Our target is a LuxR family transcriptional regulator from Mesorhizobium, and the sequence we work with may be one domain of it: MAGLALTERLMTLTAPPPTATVRLTARERDSLALVAEGKTDWEISVILGIAEATVRFHVDNARRMLGAVNRAQAVARLVNQRLI

The starting binder is a nanobody, numbered straight along its chain: DVQLVESGGGLVQAGGSLRVSCAASGRTLSTYTIGWFRQAPGKEREFVAAIRWSDGTTYYADSVKGRFTISRDSAKNTVYLQMNSLKPEDTAVYYCAATLAPLPGVIADPDSYRYWGQGTQVTVSS

Modelled complex:
């Protein structure tokens, strides 16, 4: 195999590399997991019993901790942690 | 990663004083808020106090206001909790925790803290 898939290489080049020991808070993990299930920030706020602005805060922090440039990449990196 | 190590716990008589310390290492704390939580047997972790590293802003639970003081020593990367007028109900394991610059509404929420120490036992006898 000559190398990584183009998509995987582009994700590596356009986002900060994820840390090997990314540590998410419980709120960050729960919020981003619900994003991965297709929930809106409002739906997450109802499910978790916190303000919608607080959901956005946790999702944004999880995104930064995973080194992602957007939510889609953050979800992809969260899923990939299970594969390693 | 931020590593947190608590120390200074022990046995003290009611009305006494004790200072617990939280030494941090691994990263600069400039964007972090450092908090103290406590957990008595059979109870959930309870917010005690927090300090925002950047400007020294402090936050206290109502149950400890006027008795406990949180402070920081930037040179030692250490946060202190001075506990005065101790009561038996202050008996708990005291945990140090750190999180990035939180919104004010999440400062008392243990689920919003990223890094945790192993805890130090404080026991207040009657």
């Amino acid at each position: 195999m000559a190398g990584l898939a183009l998509t995987e290489r582009l994700m590596t080049l356009t986002a900060p590399p994820p840390t090997a020991t990314v540590r998410l808070t419980a709120r960050e993990r729960d919020s981003l997991a619900l994003v991965a299930e297709g929930k809106t920030d409002w739906e997450i706020s109802v499910i978790l019993g916190i303000a919608e602005a607080t959901v956005r805060f946790h999702v944004d922090n999880a995104r930064r901790m995973l080194g992602a440039v957007n939510r889609a990449q953050a979800v992809a990196r969260l899923v990939n942690q299970r594969l390693i | 990663d931020v590593q947190l190590v608590e120390s200074g716990g022990g046995l003290v008589q009611a009305g006494g004083s004790l200072r617990v310390s939280c030494a941090a290492s691994g990263r600069t704390l400039s964007t972090y808020t450092i908090g103290w939580f406590r957990q008595a047997p059979g109870k959930e972790r309870e917010f005690v106090a927090a300090i925002r590293w950047s400007d020294g802003t402090t936050y206290y639970a109502d149950s400890v206001k006027g008795r406990f003081t949180i402070s920081r020593d930037s040179a030692k990367n250490t946060v202190y909790l001075q506990m005065n007028s101790l009561k038996p109900e202050d008996t708990a394991v005291y945990y140090c925790a750190a999180t990035l610059a939180p919104l004010p509404g999440v400062i008392a929420d243990p689920d919003s803290y990223r890094y945790w120490g192993q805890g130090t036992q404080v026991t207040v006898s009657s």

Everything that follows is computed, structures and outcomes alike: each verdict rests on how a structure prediction model rates the interface, and no assay has tested any of it.

Step 1 is V106I + D109W, and the pair is computed to be strongly unfavorable, so the starting design stays the best design so far. Both residues sit in CDR3, the nanobody's long third loop. Before the change, V106 grazes the target's T54, F57 and H58, while D109 forms a salt bridge with the target's R27. Afterwards the model can't settle on how the binder docks, so there are no new contacts to trust. A likely factor is charge: tryptophan can't replace aspartate's negative partner for R27.

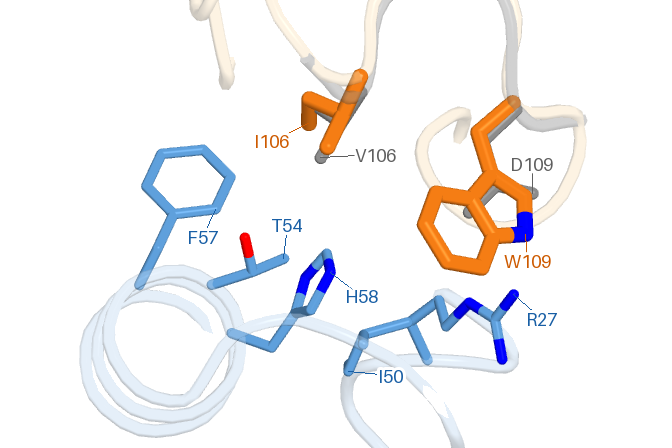
V106I + D109W laid onto the earlier design's pose, old side chains gray, new ones orange, and target residues including R27, T54 and F57 blue. Here and below, any dashes link polar atoms that lie close in one sampled model; the discussion ignores those that don't recur across predictions.

Step 2 brings L103F + Y115S, again both in CDR3. The modelled interaction gets much weaker, and the pair is dropped. At 103 little seems to change, since leucine and phenylalanine both rest against the target's F57. At 115, tyrosine lies against the target's R23 and serine has no lasting contact. The binder's D1, out in the framework, also loses its salt bridge with R23. Serine is probably too small to cover what the tyrosine ring covers, though two mutations moved together.

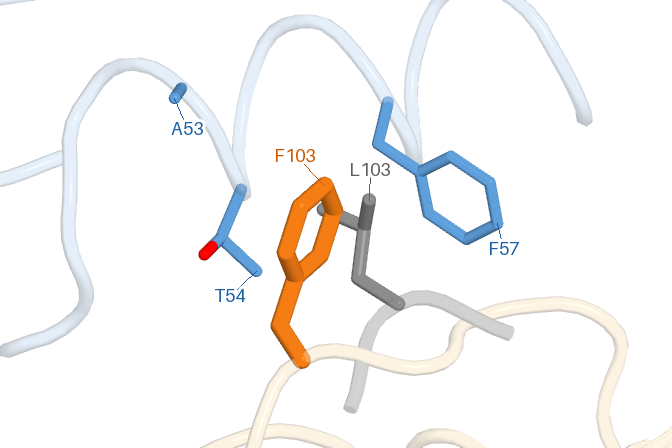
L103F in close-up, with the target's A53, T54 and F57.

In step 3 the mutations are L100F + R114K, and this variant is far less likely to bind, by the model. We keep what we had. L100 has no steady contact to lose, but R114 is busy: its side chain hydrogen-bonds to the backbone of the target's R23, lies against R23, T25 and M65, and forms a salt bridge with E28. With the changes, the predicted docking is no longer dependable. Lysine keeps the positive charge, so charge alone may not be enough here; arginine's broader head group can serve several polar partners at once.

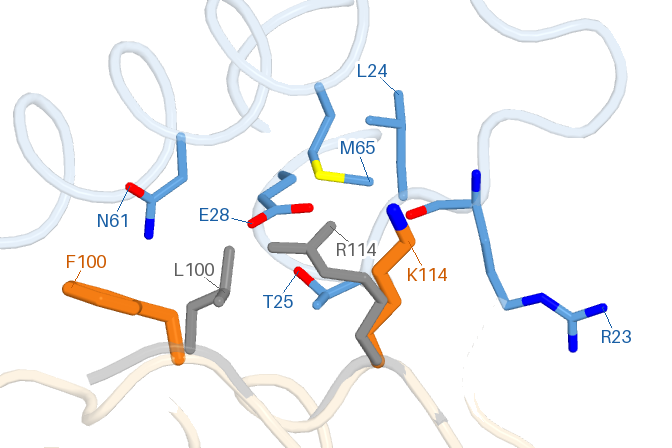
L100F + R114K laid onto the earlier design's pose, near the target's R23, T25, E28 and M65.

Step 4 is Y113R + Y115W. Computed binding goes down sharply, and the best design so far is unchanged. Y113 only brushes the target's T25, while its neighbor Y115 lies against R23. The variant gives no reliable placement, so we can't see where the new side chains go. One plausible problem is the extra positive charge of R113, close to a part of the target that already carries R23.

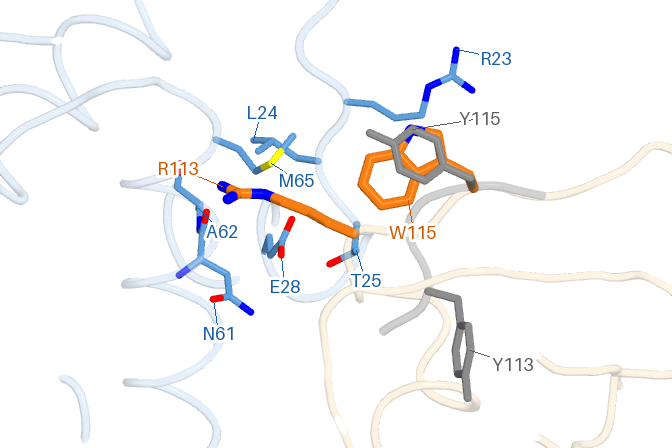
Y113R + Y115W laid onto the earlier design's pose, near the target's R23, T25 and E28.

Step 5 returns to the same two positions with Y113F + Y115R, which is expected to be a much weaker binder and isn't carried forward. The old contacts are the ones we just met: a light touch on T25 from 113, and a firmer one on R23 from 115. Once more the model finds no docking it trusts. Arginine at 115 would put positive charge where the tyrosine meets the target's own arginine, and repulsion is a reasonable suspect.

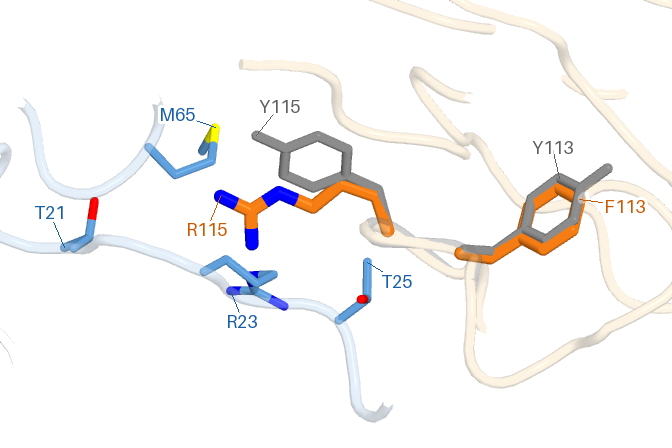
Y113F + Y115R laid onto the earlier design's pose, near the target's T21, R23, T25 and M65.

For step 6 we have L103F + D111L. This one is computed to be favorable, and it becomes the best design so far. F103 still rests against the target's F57 and now reaches T54 too. At 111, the backbone hydrogen bonds with A26 and R27 survive the swap, because they don't depend on the side chain. Leucine also keeps the contact with A26 and R27 and adds M1. A greasy side chain plausibly suits A26 and M1 better than a charged one, but the two mutations share the credit. L103F also appeared in step 2, so its company seems to matter.

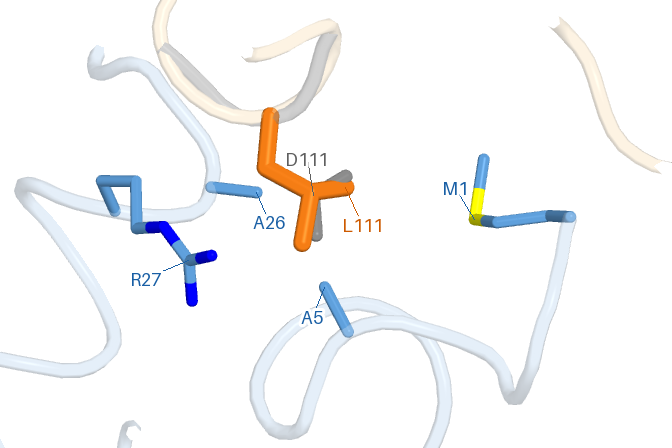
D111L, with the old binder laid onto the new pose, near the target's M1, A5, A26 and R27.

Step 7 is R52K + P102D, and the variant is predicted to be a stronger binder, so both mutations are carried forward. Residue 52 lies in CDR2, the second loop, and has no steady contact with the target either before or after. P102, in CDR3, does lie against the target's F57, and D102 gives that contact up. So the design improves by the model while losing a visible contact, and the contacts don't explain why.

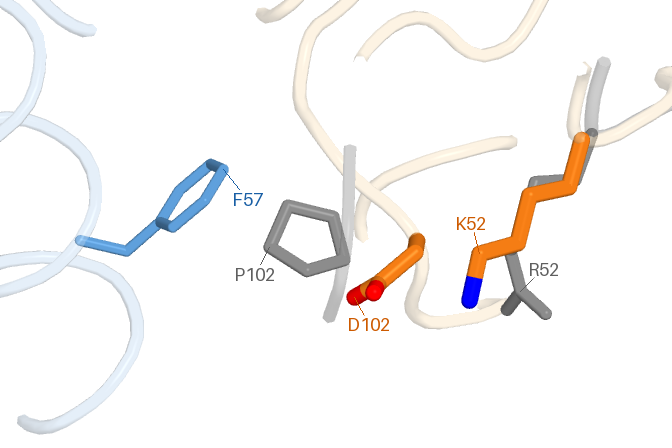
R52K + P102D in close-up, with the target's F57.

Step 8 puts L111I + S112E onto that design. The modelled interaction gets much weaker, and we stay where we were. L111 holds the backbone hydrogen bonds with the target's A26 and R27 and rests against both residues; S112 beside it lightly touches T25, R27 and H58. The variant's docking is too uncertain to read. Glutamate's charge could in principle suit R27, so size is the better guess: it is much bulkier than serine.

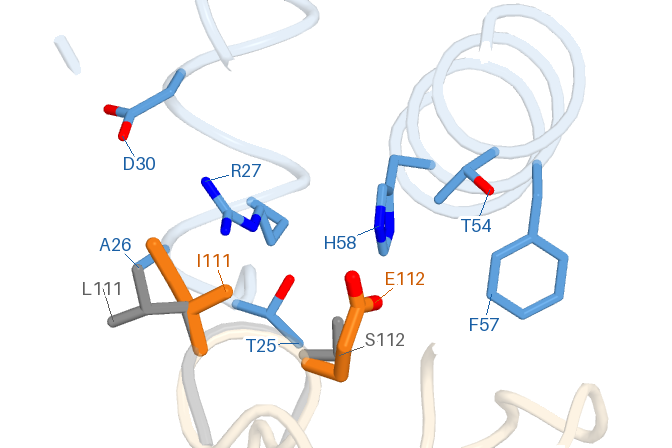
L111I + S112E laid onto the earlier design's pose, near the target's T25, A26, R27 and H58.

With S112N + R114Y in step 9, the design is far less likely to bind, by the model, and the pair is set aside. S112 has only its light contacts to give. R114 has much more at stake: the hydrogen bond to the backbone of R23, the salt bridge with E28, and the contact with R23, T25 and M65. None of these can be confirmed in the variant. Tyrosine is large enough to fill space, but it has no positive charge to offer E28.

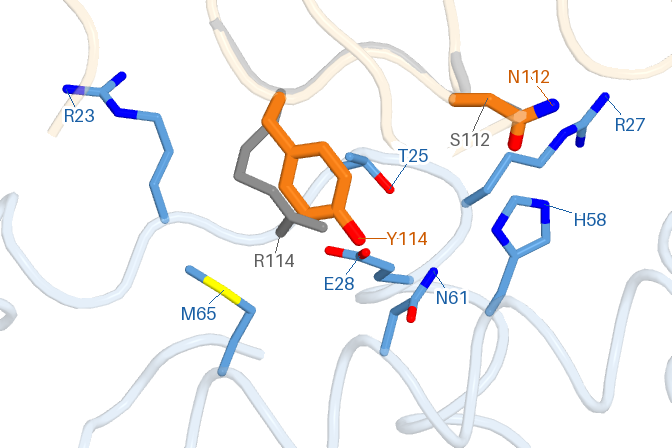
S112N + R114Y laid onto the earlier design's pose, near the target's R23, T25, E28 and H58.

Step 10 is I107V + P110E, and computed binding goes up. This is now the best design so far. Both positions are in CDR3, yet neither has a steady contact with the target, before or after. Valine is a slightly trimmed isoleucine; glutamate replaces a rigid, neutral proline with a flexible, negative side chain. Which of the two matters, and how, the contacts don't tell us.

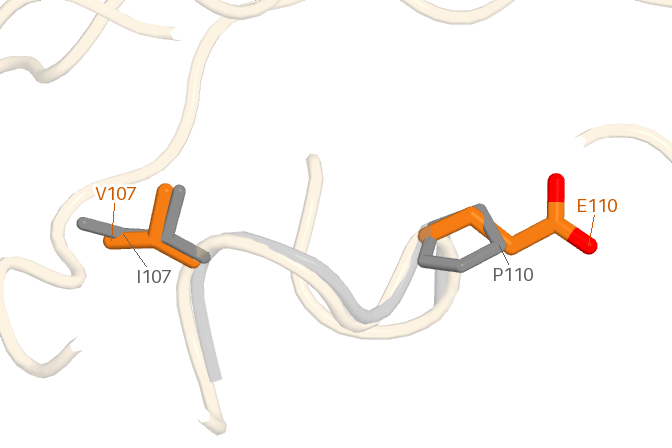
I107V + P110E in close-up, with no target residue close enough to be drawn.

In step 11 the mutations are L100I + R114N, computed to be strongly unfavorable, and the best design so far holds. By this stage L100 rests against the target's N61, a contact the starting design lacked. R114 still has its full set of partners. The model has no trustworthy docking for the variant. Asparagine is shorter than arginine and uncharged, so it can't form the salt bridge with E28, which may be much of the trouble.

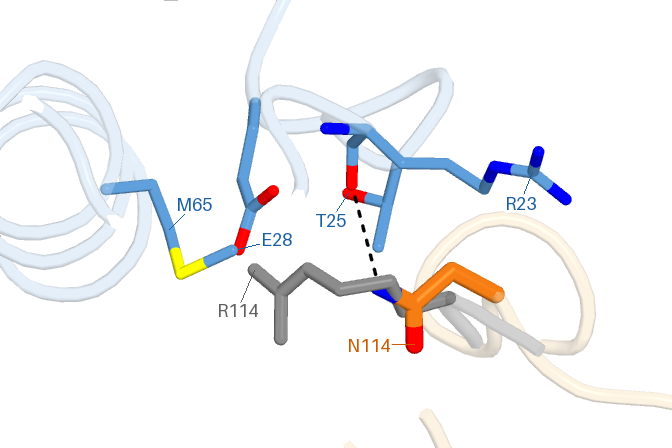
R114N in close-up, with the target's R23, T25, E28 and M65.

Step 12 changes V106Y + L111D, and the result is expected to be a much weaker binder. Neither mutation is kept. V106 now lies against the target's T54, and L111 against A26 and R27. Where the new side chains end up is unclear. D111 is simply the starting residue restored, and the starting design docks well enough with it, so the bulky tyrosine at 106 may share the blame.

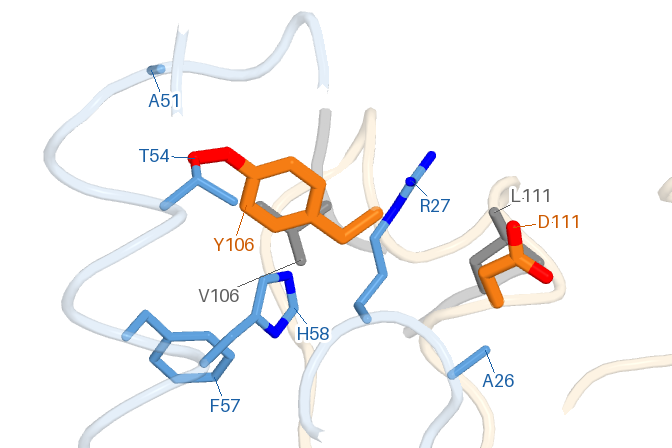
V106Y + L111D in close-up, with the target's A26, R27, T54 and F57.

Step 13 is L111F + S112K. Computed binding drops a long way, and we keep the design from step 10. The contacts at risk are the leucine's on A26 and R27, and the serine's faint ones on T25, R27 and H58. The variant's pose is unreliable, so their fate is unknown. Both new side chains are larger than the old ones, and crowding is a fair inference.

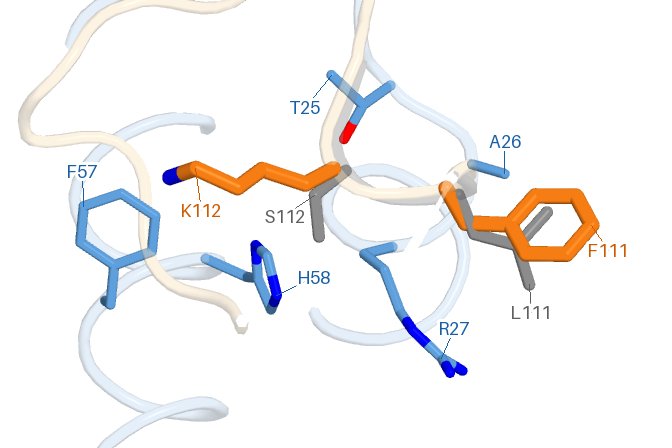
L111F + S112K laid onto the earlier design's pose, near the target's T25, A26, R27 and H58.

Step 14 gives us Y113W + Y115N. The variant is predicted to be a weaker binder, though the drop is less severe than in step 13, and it isn't adopted. This time the contacts can be read. W113 brushes T25 just as the tyrosine did. N115 loses the steady contact with the target's R23, and neighboring R114 no longer lies against R23 either. Asparagine is small and has no ring, which probably leaves R23 poorly covered.

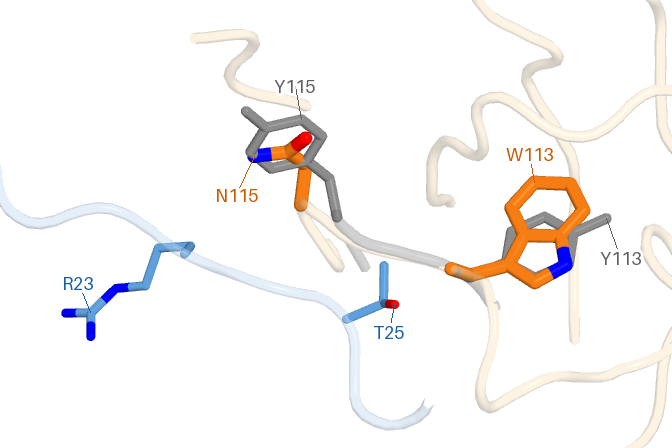
Y113W + Y115N in close-up, with the target's R23 and T25.

Step 15 combines Y113R + R114Y, and it is far less likely to bind, by the model; the best design so far stands. In effect the arginine shifts one place along the loop and a tyrosine takes its seat. The predicted docking becomes unreliable. Having a positive charge nearby apparently doesn't make up for losing it at 114, where it pairs with the target's E28.

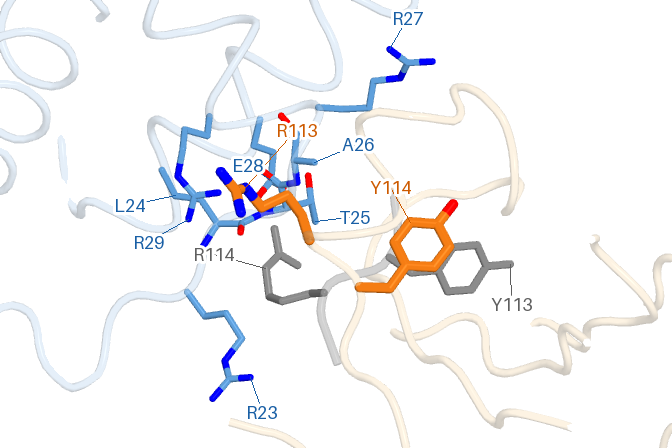
Y113R + R114Y laid onto the earlier design's pose, near the target's R23, T25, R27 and E28.

Step 16 is S112L + R114T, and the modelled interaction gets much weaker, so nothing is carried forward. The serine's light touches on T25, R27 and H58 and the arginine's whole network are both put at risk, and no dependable pose shows what remains. Threonine is short and neutral, so it can't be expected to replace the salt bridge with E28.

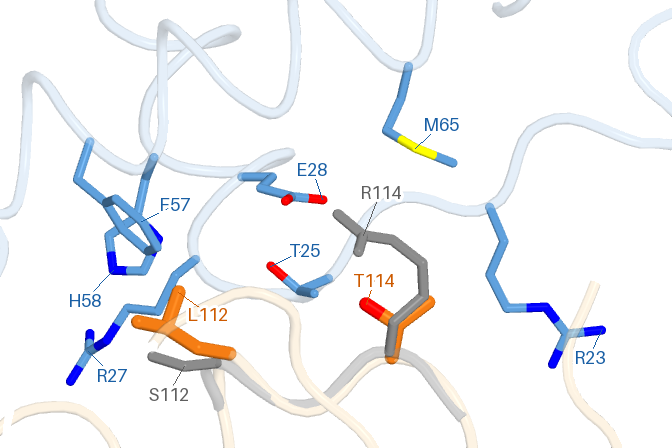
S112L + R114T laid onto the earlier design's pose, near the target's R23, T25, E28 and H58.

In step 17, V106T + L111S is computed to be strongly unfavorable, and we retain the earlier residues. Here the contacts are visible. T106 moves from the target's T54 to F57, and F103 picks up F57 as well. S111 keeps the backbone hydrogen bonds with A26 and R27, but its side chain now rests only against R27. So the backbone bonds persist and the prediction still falls, perhaps because serine is too small and polar to replace leucine's greasy contact with A26.

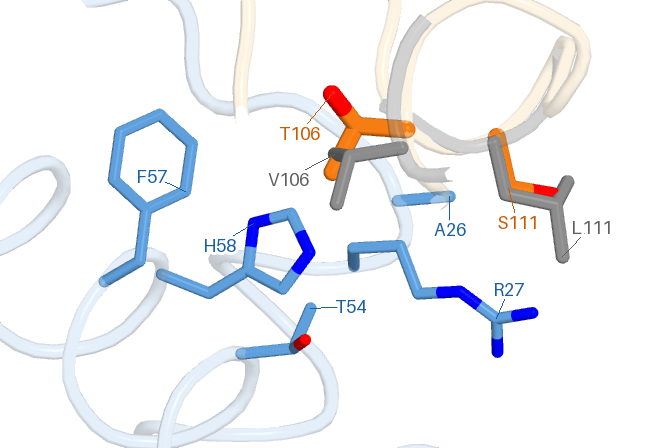
V106T + L111S in close-up, with the target's A26, R27, T54 and F57.

Step 18 is R114S + Y115F, expected to be a much weaker binder, and the best design so far is untouched. Phenylalanine keeps the ring at 115 and loses only the hydroxyl. Serine at 114 gives up both the length and the charge of arginine, which looks like the greater loss. Still, the pose is uncertain and the two mutations can't be separated.

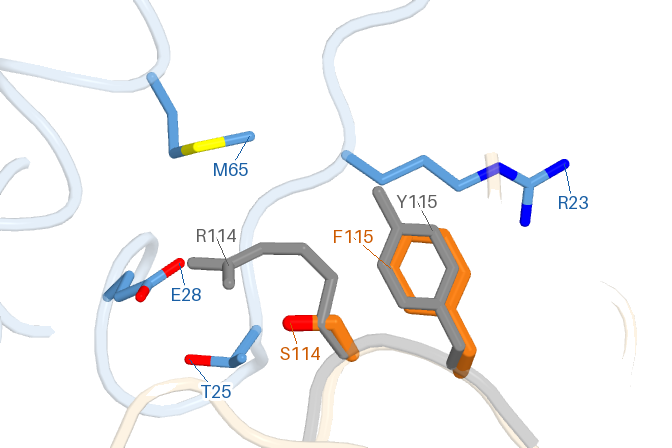
R114S + Y115F in close-up, with the target's R23, T25, E28 and M65.

Step 19 pairs S112H + R114E. Computed binding goes down heavily, and the pair is rejected. The serine's faint contacts and the arginine's rich ones are again in play, and again the variant can't be placed with confidence. Glutamate reverses the charge at 114, so the salt bridge with the target's E28 would become two negative groups repelling each other.

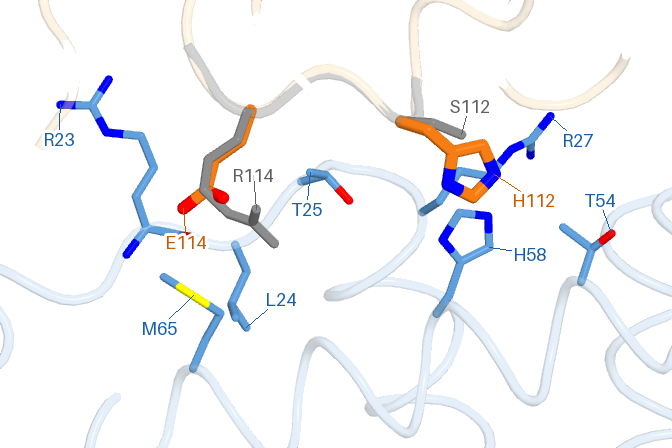
S112H + R114E laid onto the earlier design's pose, near the target's R23, T25, R27 and H58.

So the overall best is the design from step 10, which carries R52K + P102D + L103F + I107V + P110E + D111L. It is predicted to be a much stronger binder than the starting design, with an interface the model is confident about: DVQLVESGGGLVQAGGSLRVSCAASGRTLSTYTIGWFRQAPGKEREFVAAIKWSDGTTYYADSVKGRFTISRDSAKNTVYLQMNSLKPEDTAVYYCAATLADFPGVVADELSYRYWGQGTQVTVSS

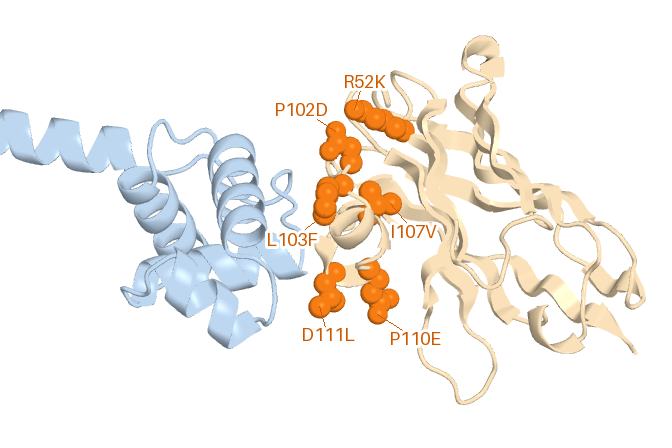
The whole final complex, with the target pale blue, the binder pale orange, and the side chains that differ from the start shown as orange spheres.

What does this target want from a binder? The predictions favor a CDR3 that does nearly all the work, and the clearest demand is arginine at 114. It answers the target's E28 with charge and the backbone of R23 with a hydrogen bond. Lysine, asparagine, tyrosine, threonine, serine and glutamate all come out much weaker there, though always alongside a second mutation.

Next to it, the predictions favor tyrosine at 115 against the target's R23. Small, positively charged and even other aromatic replacements all fall, again in pairs. Tyrosine at 113 touches little, but no replacement there has helped, and arginine at either position is best avoided.

At 111, the model prefers leucine, a mid-sized greasy side chain over A26 and R27, while the backbone there bonds to the same two residues. Isoleucine, phenylalanine, serine and a return to aspartate all lose ground in their pairs. At 112, small serine is the safe choice, as every larger side chain tried coincides with a steep drop.

Aspartate at 109 gives the target's R27 a negative partner, and its one replacement, tryptophan, fares badly together with V106I. Valine at 106, near T54, and leucine at 100, near N61, are also best left alone, on thinner evidence.

The room for change lies at 52, 102, 103, 107 and 110, where the accepted mutations make few lasting contacts of their own. Acidic residues are welcome at 102 and 110, for reasons the contacts don't show. Because every step changes two residues at once, testing these mutations singly would be the natural way to learn which ones matter.